A tyrosine near the N-terminus stood out at this site, on a partly hydrophobic helix beside exposed strand edges. The target was a HEPN AbiU2-like domain-containing protein from an unclassified Butyrivibrio, and the binder was an 80-residue minibinder. Every structure and binding effect here was computed, and none was measured.

Target sequence: MKKDFEYVQYLRNMKNIKKRIKSVKYVRNHLTSTMYTFTDIEYCTLQIRKILELIAISSLISDYKIYKEKMDSINKMWKADLIIKDLERINPKFYPEPTLTIKRVGEIDKLVVSDKEYLTKELFVEVYNKCGKMLHSLNPLCGEKSIDDLYAKYNDCIDIWIMWIENLLENHVVVLLRFKEDNADSFKKDLKKYYDSMN

Starting binder: MDEEVRAIAKSIVEELAEAGFDVTVTAERTGEFDFESPEDRSKLAARPKSVVIVSAKDPDGDSFNLIILIKFFDPLDEEE

Modelled complex:
């Protein structure tokens, strides 16, 4: 709990995401290329899918001890939409909350939510599924025009998806769960009570 | 309570600094936090009790601004 890669790994994941965004932007701005328009689109789609996976996993690392059993199961299934559903059951505020600032009103500090259009939880699932459909290959029996239309749709979405990711992560809140007691049986009981209180 | 939050914040800063980040704690606060939008209140089962605001800078020039909310749970209080 205290020395695991909670915070360091979180920031390393955020740096990885920034590197992947930069790589996508180089392709989108024609600073580099895979030498084929369709593979350029596929490359950018792959990077976006990996960014989404990093976002989902990064939300768990602050409470790694609590999630350890479920992370092993998630690794076997490895679908971000299922990961998002599991995370929401454990911590309803697991998803980053883009924040402009904090202002004090009386004795309560209020988090001012960003007014930028950002990658919501619902959009996360939609984009992740679209990336999966693209990367699992099209049926080669489809007409060539249908394939071109699909790639054109993805080509139109990549820049918007990157913008939503950047607006989500630019400045955001992470909620850290801590329990007062720290033993294995107490953790499991506390986790179950936490889940039950959320339902 | 304040001492526990400060100890956690110090541990976070030390871990990040050892990992090579240039870390500044911009705020430490004890109290309840709420979102500005009232409709977002239902997304928290209970208000967070403490916050640590951390700004970390990568030597490569990238900045990361995180607001870390610390919520302490007491299972007996939550069961009711």
């Amino acid at each position: 709990m205290k020395k695991d890669f909670e915070y360091v790994q979180y920031l390393r994941n955020m740096k990885n995401i920034k590197k992947r965004i930069k790589s996508v932007k180089y392709v989108r701005n024609h600073l580099t290329s895979t030498m084929y328009t369709f593979t350029d689109i596929e490359y950018c789609t792959l990077q976006i899918r990996k960014i989404l996976e990093l976002i989902a996993i990064s939300s768990l690392i602050s409470d790694y001890k609590i999630y350890k059993e479920k992370m092993d199961s998630i690794n076997k299934m490895w679908k971000a939409d299922l990961i998002i559903k599991d995370l929401e059951r454990i911590n309803p505020k697991f998803y980053p909350e883009p924040t402009l600032t904090i202002k004090r009103v009386g004795e309560i500090d209020k988090l001012v939510v960003s007014d930028k259009e950002y990658l919501t939880k619902e959009l996360f699932v939609e984009v992740y599924n679209k990336c999966g459909k693209m990367l699992h290959s099209l049926n080669p029996l489809c007409g060539e025009k249908s394939i071109d239309d699909l790639y054109a749709k993805y080509n139109d979405c990549i820049d918007i998806w990157i913008m939503w990711i950047e607006n989500l992560l630019e400045n955001h809140v992470v909620v850290l769960l801590r329990f007062k007691e720290d033993n294995a049986d107490s953790f499991k009981k506390d986790l179950k009570k936490y889940y039950d209180s959320m339902n | 309570m304040d001492e526990e939050v400060r100890a956690i914040a110090k541990s976070i800063v030390e871990e990040l600094a050892e990992a090579g980040f240039d870390v500044t704690v911009t705020a430490e606060r004890t109290g309840e936090f709420d979102f500005e939008s009232p409709e977002d209140r239902s997304k928290l089962a209970a208000r967070p009790k403490s916050v640590v605001i951390v700004s970390a800078k990568d030597p490569d020039g990238d900045s990361f601004n995180l607001i870390i909310l610390i919520k302490f749970f007491d299972p007996l209080d939550e069961e009711e």

Initially, the binder's first helix lay against target Tyr7, Val8 and Leu11. Its second strand paired with target Asp109 and Leu111, and its fourth ran along target His172 to Arg178. Each variant was built on and compared with the incumbent, the best design up to then.

For Asp40→Met, the predicted binding verdict was unfavorable. Asp40, in the binder's second helix, had sat near target Glu97, so removing its charge might have eased a repulsion. Yet the variant could not be placed reliably on the target, and the old contacts did not explain why.

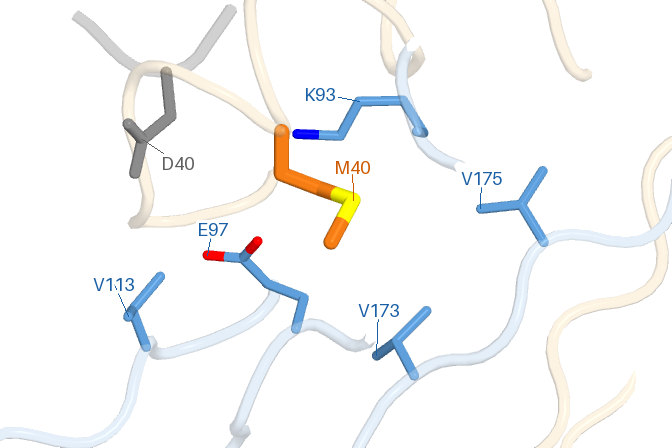
Asp40→Met laid onto the earlier pose near target Lys93, Glu97 and Val113, with the old side chain gray, the new one orange and target residues blue. In every panel, a dashed line is a polar contact in that particular model; the discussion ignores those that don't recur across predictions.

With Phe21→Asn and Phe72→Tyr included, the binder was expected to underperform the incumbent. Phe21, in a loop, had rested on target Leu11, and Phe72, on the fourth strand, against target Arg178. No dependable pose emerged. Polar asparagine was plausibly a poor partner for leucine, but neither edit was tested alone.

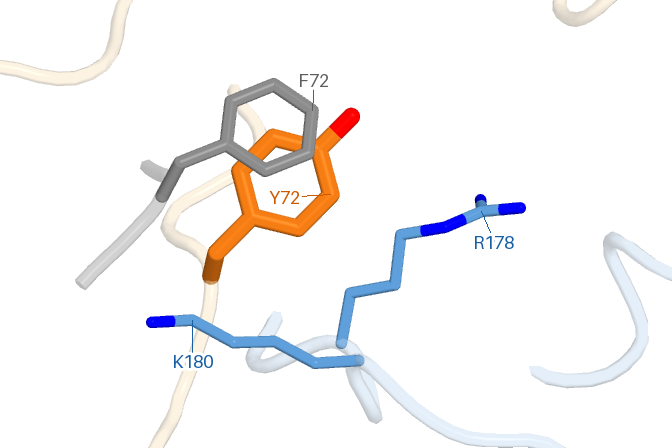
Phe72→Tyr beside target Arg178 and Lys180.

When Glu15→Ala and Glu78→Ser were applied, predicted binding stayed about the same, and the incumbent remained. Glu15, in the first helix, had only grazed target Lys3, Asp4, Tyr7 and Val8, and alanine still brushed Asp4 and Val8. Loop position 78 made no lasting contact either way. Binder Leu16 left target Tyr7 and binder Leu44 left target Lys93, at no evident net cost.

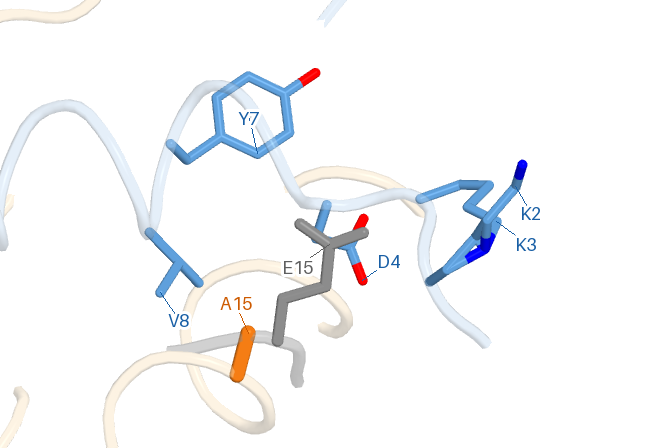
Glu15→Ala near target Lys3, Asp4, Tyr7 and Val8.

Predicted affinity after Ile12→Arg and Asp62→Lys was reduced. Ile12, in the first helix, had packed against target Tyr7, while Asp62, on the fourth strand, had skimmed target Lys18. The new pose was uncertain. Charging a hydrophobic contact or bringing lysine near lysine could each have contributed.

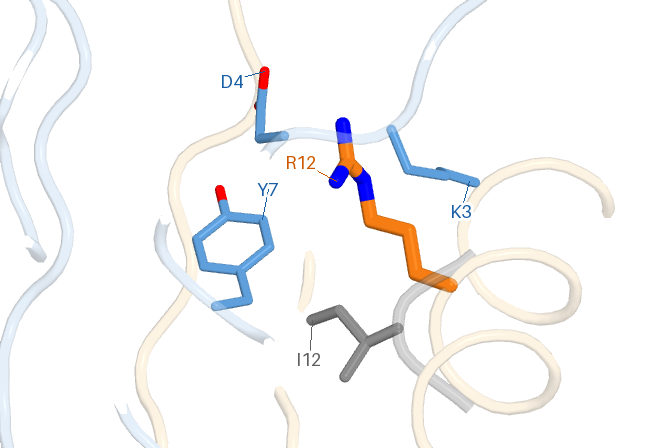
Ile12→Arg near target Lys3, Asp4 and Tyr7.

Looking at Asp40→Trp with Asp60→Trp, the computed verdict was strongly unfavorable. The binder lost the acid near target Glu97 and the loop acid that had formed a salt bridge with target Lys15, and it found no convincing pose. Tryptophan could not replace that charge pairing, though its bulk at either position may also have mattered.

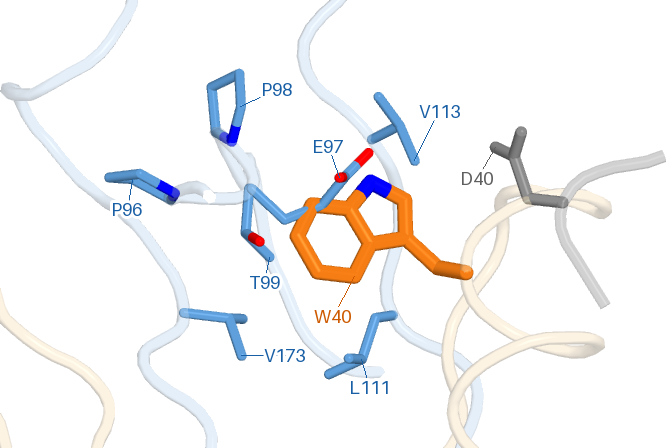
Asp40→Trp laid onto the earlier pose near target Glu97, Leu111 and Val113.

Carrying Lys43→Glu and Asp58→Gly, the binder was predicted to trail the incumbent. Lys43, in the second helix, had leaned on target Lys93, and Asp58, on the third strand, had packed and formed a salt bridge with target Lys15. The complex was unresolved. Glutamate might have suited Lys93, but glycine gave up the bridge and may have loosened the strand. The two effects could not be separated.

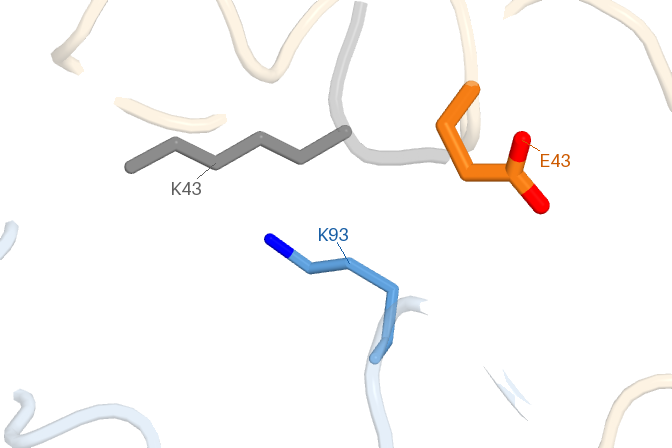
Lys43→Glu laid onto the earlier pose beside target Lys93.

When Asp60→Asn was applied, the hold on the target was expected to weaken. Asparagine kept roughly the same shape without the charge, and the pose became unreliable. This single edit suggested that the loop's salt bridge to target Lys15 mattered, consistent with the earlier tryptophan variant.

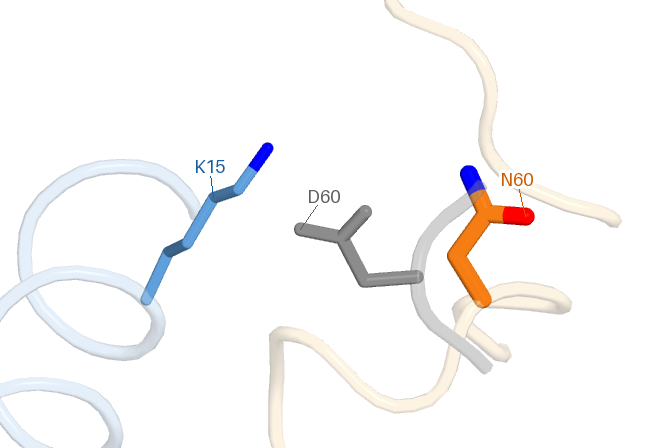
Asp60→Asn beside target Lys15.

Modelled affinity after Leu66→Tyr fell. Leu66, on the fourth strand, had nestled against target Tyr10, Leu11 and His172, where helix met strand. The tyrosine variant had no trustworthy pose, perhaps because a rigid ring fitted that junction poorly.

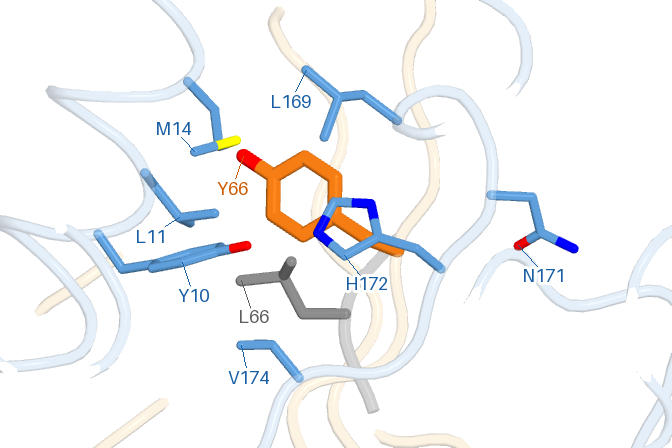
Leu66→Tyr among target Tyr10, Leu11, Met14 and His172.

For Leu69→Phe, the predicted verdict was neutral, and the edit was not kept. Phenylalanine preserved the fourth strand's backbone hydrogen bonds to target Val174 and Leu176 and its packing on Val173 and Val175, but lost touch with Leu111. This position apparently had room for a larger hydrophobic side chain.

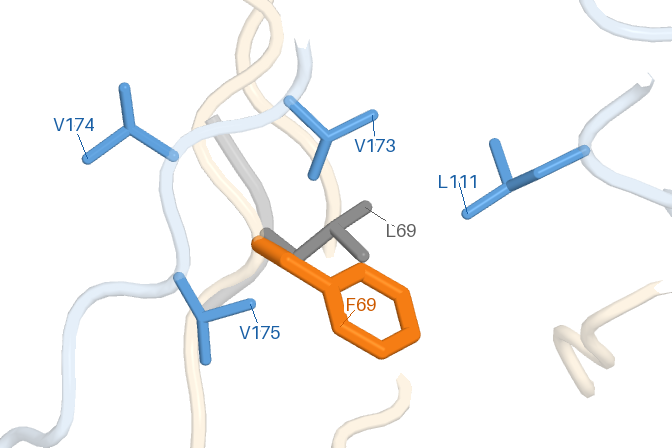
Leu69→Phe near target Leu111, Val173 and Val175.

With Lys43→Ile and Asn65→Ser in place, the binder was expected to fall behind the incumbent. Lys43 had contacted target Lys93, and Asn65, on the fourth strand, had lightly touched target Glu170, Asn171 and His172. The variant's placement was uncertain, and these modest contacts offered no clear explanation.

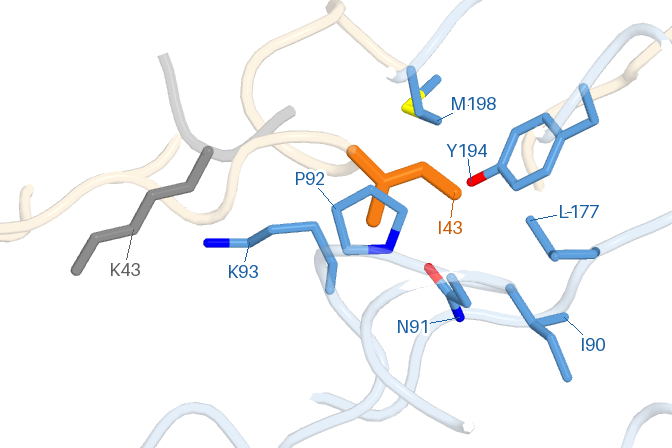
Lys43→Ile laid onto the earlier pose near target Pro92, Lys93 and Leu177.

When Ile68→Pro was applied, predicted binding weakened. Ile68 had packed on target Leu176, between binder residues that hydrogen-bonded to the target's backbone. No reliable complex was found. Proline lacks an amide hydrogen and restricts the backbone, so it probably distorted the pairing strand.

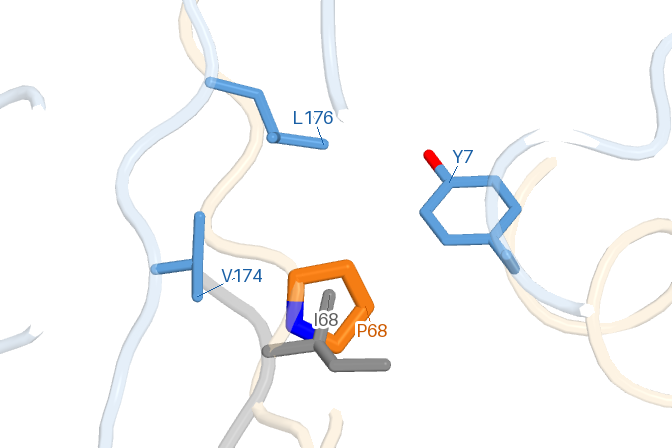
Ile68→Pro near target Tyr7, Val174 and Leu176.

Predicted affinity after Phe64→Tyr and Phe72→Glu improved, and both edits entered the incumbent. On the fourth strand, Tyr64 kept phenylalanine's packing against target Leu11, Met14, Lys15 and Lys18, adding a hydroxyl that may have suited this partly polar patch. Glu72 only brushed target Arg178, where the ring had packed, although its charge complemented the arginine. Neither edit could take the credit alone.

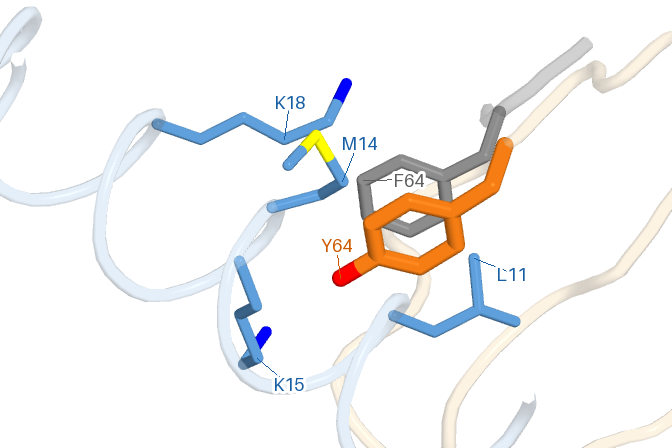
Phe64→Tyr against target Leu11, Met14, Lys15 and Lys18.

Looking at Glu36→Phe, the modelled verdict was unfavorable. Glu36, on the second strand, had packed on target Val112, whereas phenylalanine made no persistent contact. The pose moved, and binder Ile68 came away from target Leu176. An acid probably suited this spot better, given target Lys103 and Lys110 nearby.

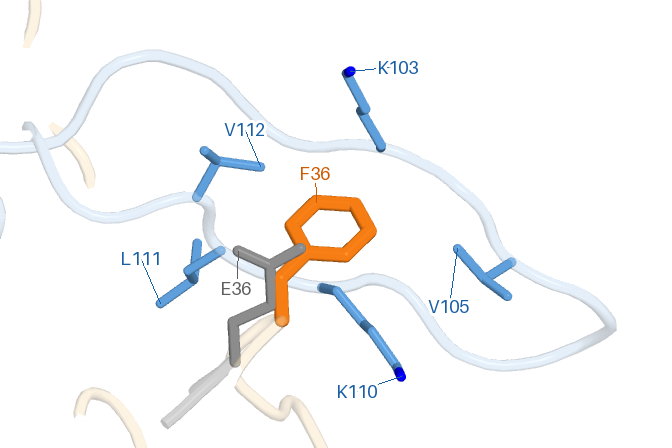
Glu36→Phe near target Lys103, Lys110 and Val112, with the old binder laid onto the new pose.

With Ser37→Gly included, the binder was predicted to outbind the incumbent by a wide margin, and it took its place. Serine, in the loop after the second strand, had made no stable contact, and glycine merely grazed target Val113. However, binder Asp34 gained packing on target Ile108 and Lys110, and binder Phe35 on Val113, while binder Asp58 stopped packing on target Lys15. Glycine's backbone freedom likely let the strand settle more closely.

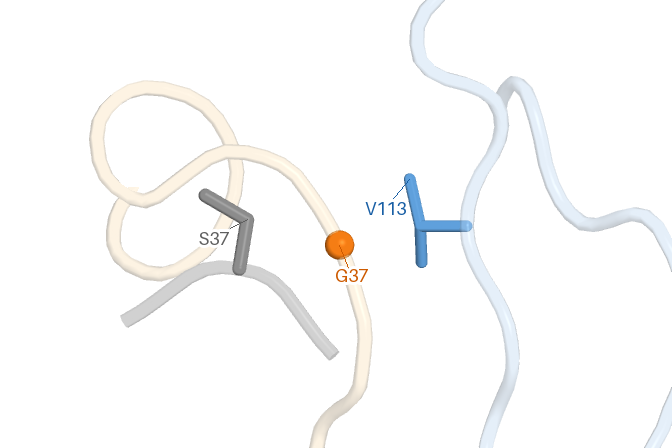
Ser37→Gly near target Val113, with the old binder laid onto the new pose.

When Leu16→Tyr and Glu32→Lys were applied, binding was expected to weaken sharply. In the first helix, Tyr16 kept leucine's contacts with target Tyr7, Val8 and Leu11 and added a hydrogen bond to the Tyr7 backbone. Loop residue Lys32 made a backbone hydrogen bond with target Asp109, which glutamate had hardly reached. Despite other gains, including a salt bridge from binder Arg41 to target Glu97, binder Arg29 and Phe33 left target Ile102, and binder Asp34 left target Lys110.

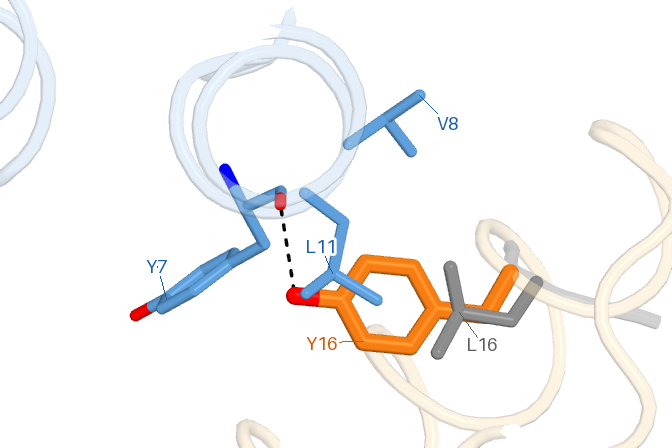
Leu16→Tyr against target Tyr7, Val8 and Leu11.

Computed affinity after Leu16→Tyr alone was greatly reduced, so this edit could have accounted for the previous drop. Tyrosine made the same local contacts, but the pose shifted. Binder Asp62 gained target Lys18 and Lys22, while binder Ala19 lost target Val8 and binder Arg29 lost its packing on target Ile102 and Asp109. The larger ring seemed to displace the binder, costing more than a hydrogen bond repaid.

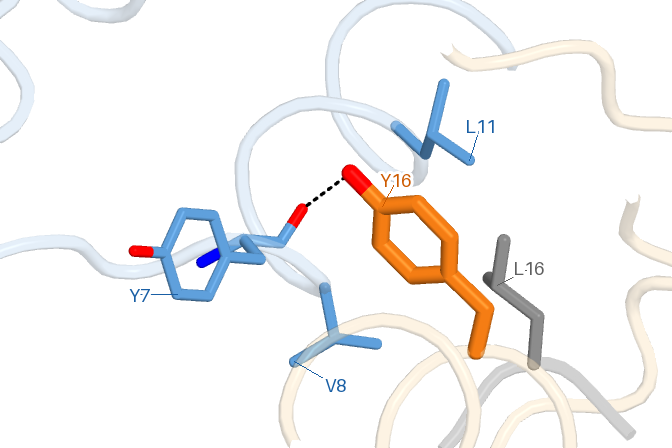
Leu16→Tyr as a single edit beside target Tyr7, Val8 and Leu11.

For Leu66→Phe, the predicted verdict was strongly unfavorable. The ring retained target Tyr10 and Leu11 and also reached His172, and some contacts formed elsewhere. But binder Leu16, Ala19 and Arg29 came off target Tyr7, Val8 and Ile102, respectively. Since tyrosine had also fared poorly here, ring bulk was a likelier problem than the hydroxyl.

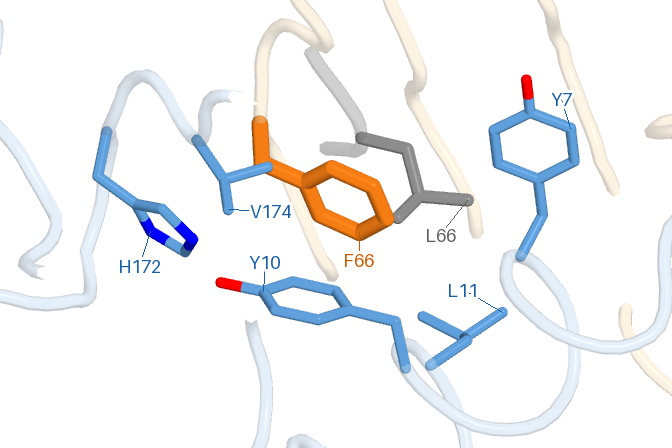
Leu66→Phe among target Tyr7, Tyr10, Leu11 and His172.

The best design overall carried Ser37→Gly, Phe64→Tyr and Phe72→Glu. It was predicted to bind far better than the start, with a confidently modelled interface.

Final binder: MDEEVRAIAKSIVEELAEAGFDVTVTAERTGEFDFEGPEDRSKLAARPKSVVIVSAKDPDGDSYNLIILIKEFDPLDEEE

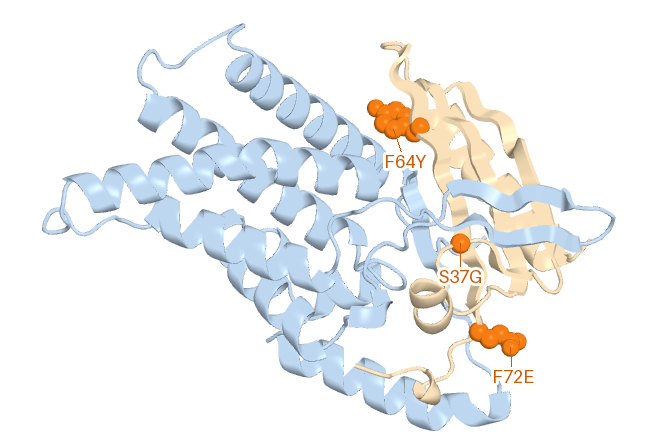
The final complex, with the target pale blue, the binder pale orange and side chains that differ from the start as orange spheres.

For this target, the predictions favored backbone pairing along both exposed edges. Binder Asp34 and Glu36 paired along target Asp109 to Val113, with Glu36 also forming a salt bridge to target Lys103 and a glycine following at 37. Binder residues 65 to 73 followed target His172 to Arg178, with hydrophobic side chains at 67 to 70 and either leucine or phenylalanine at 69.

Against the target's helix around Tyr7 and Leu11, the predictions favored leucines at binder positions 16 and 66, supported by Ile12, Phe21 and an aromatic at 64. Target Lys15 was best met by acids, most clearly Asp60. Tyr64 and Glu72 were supported only as a pair. The changes to avoid were aromatic rings at 16, 36 and 66, proline at 68, hydrophobic replacements for Asp40, and loss of the charge at 60.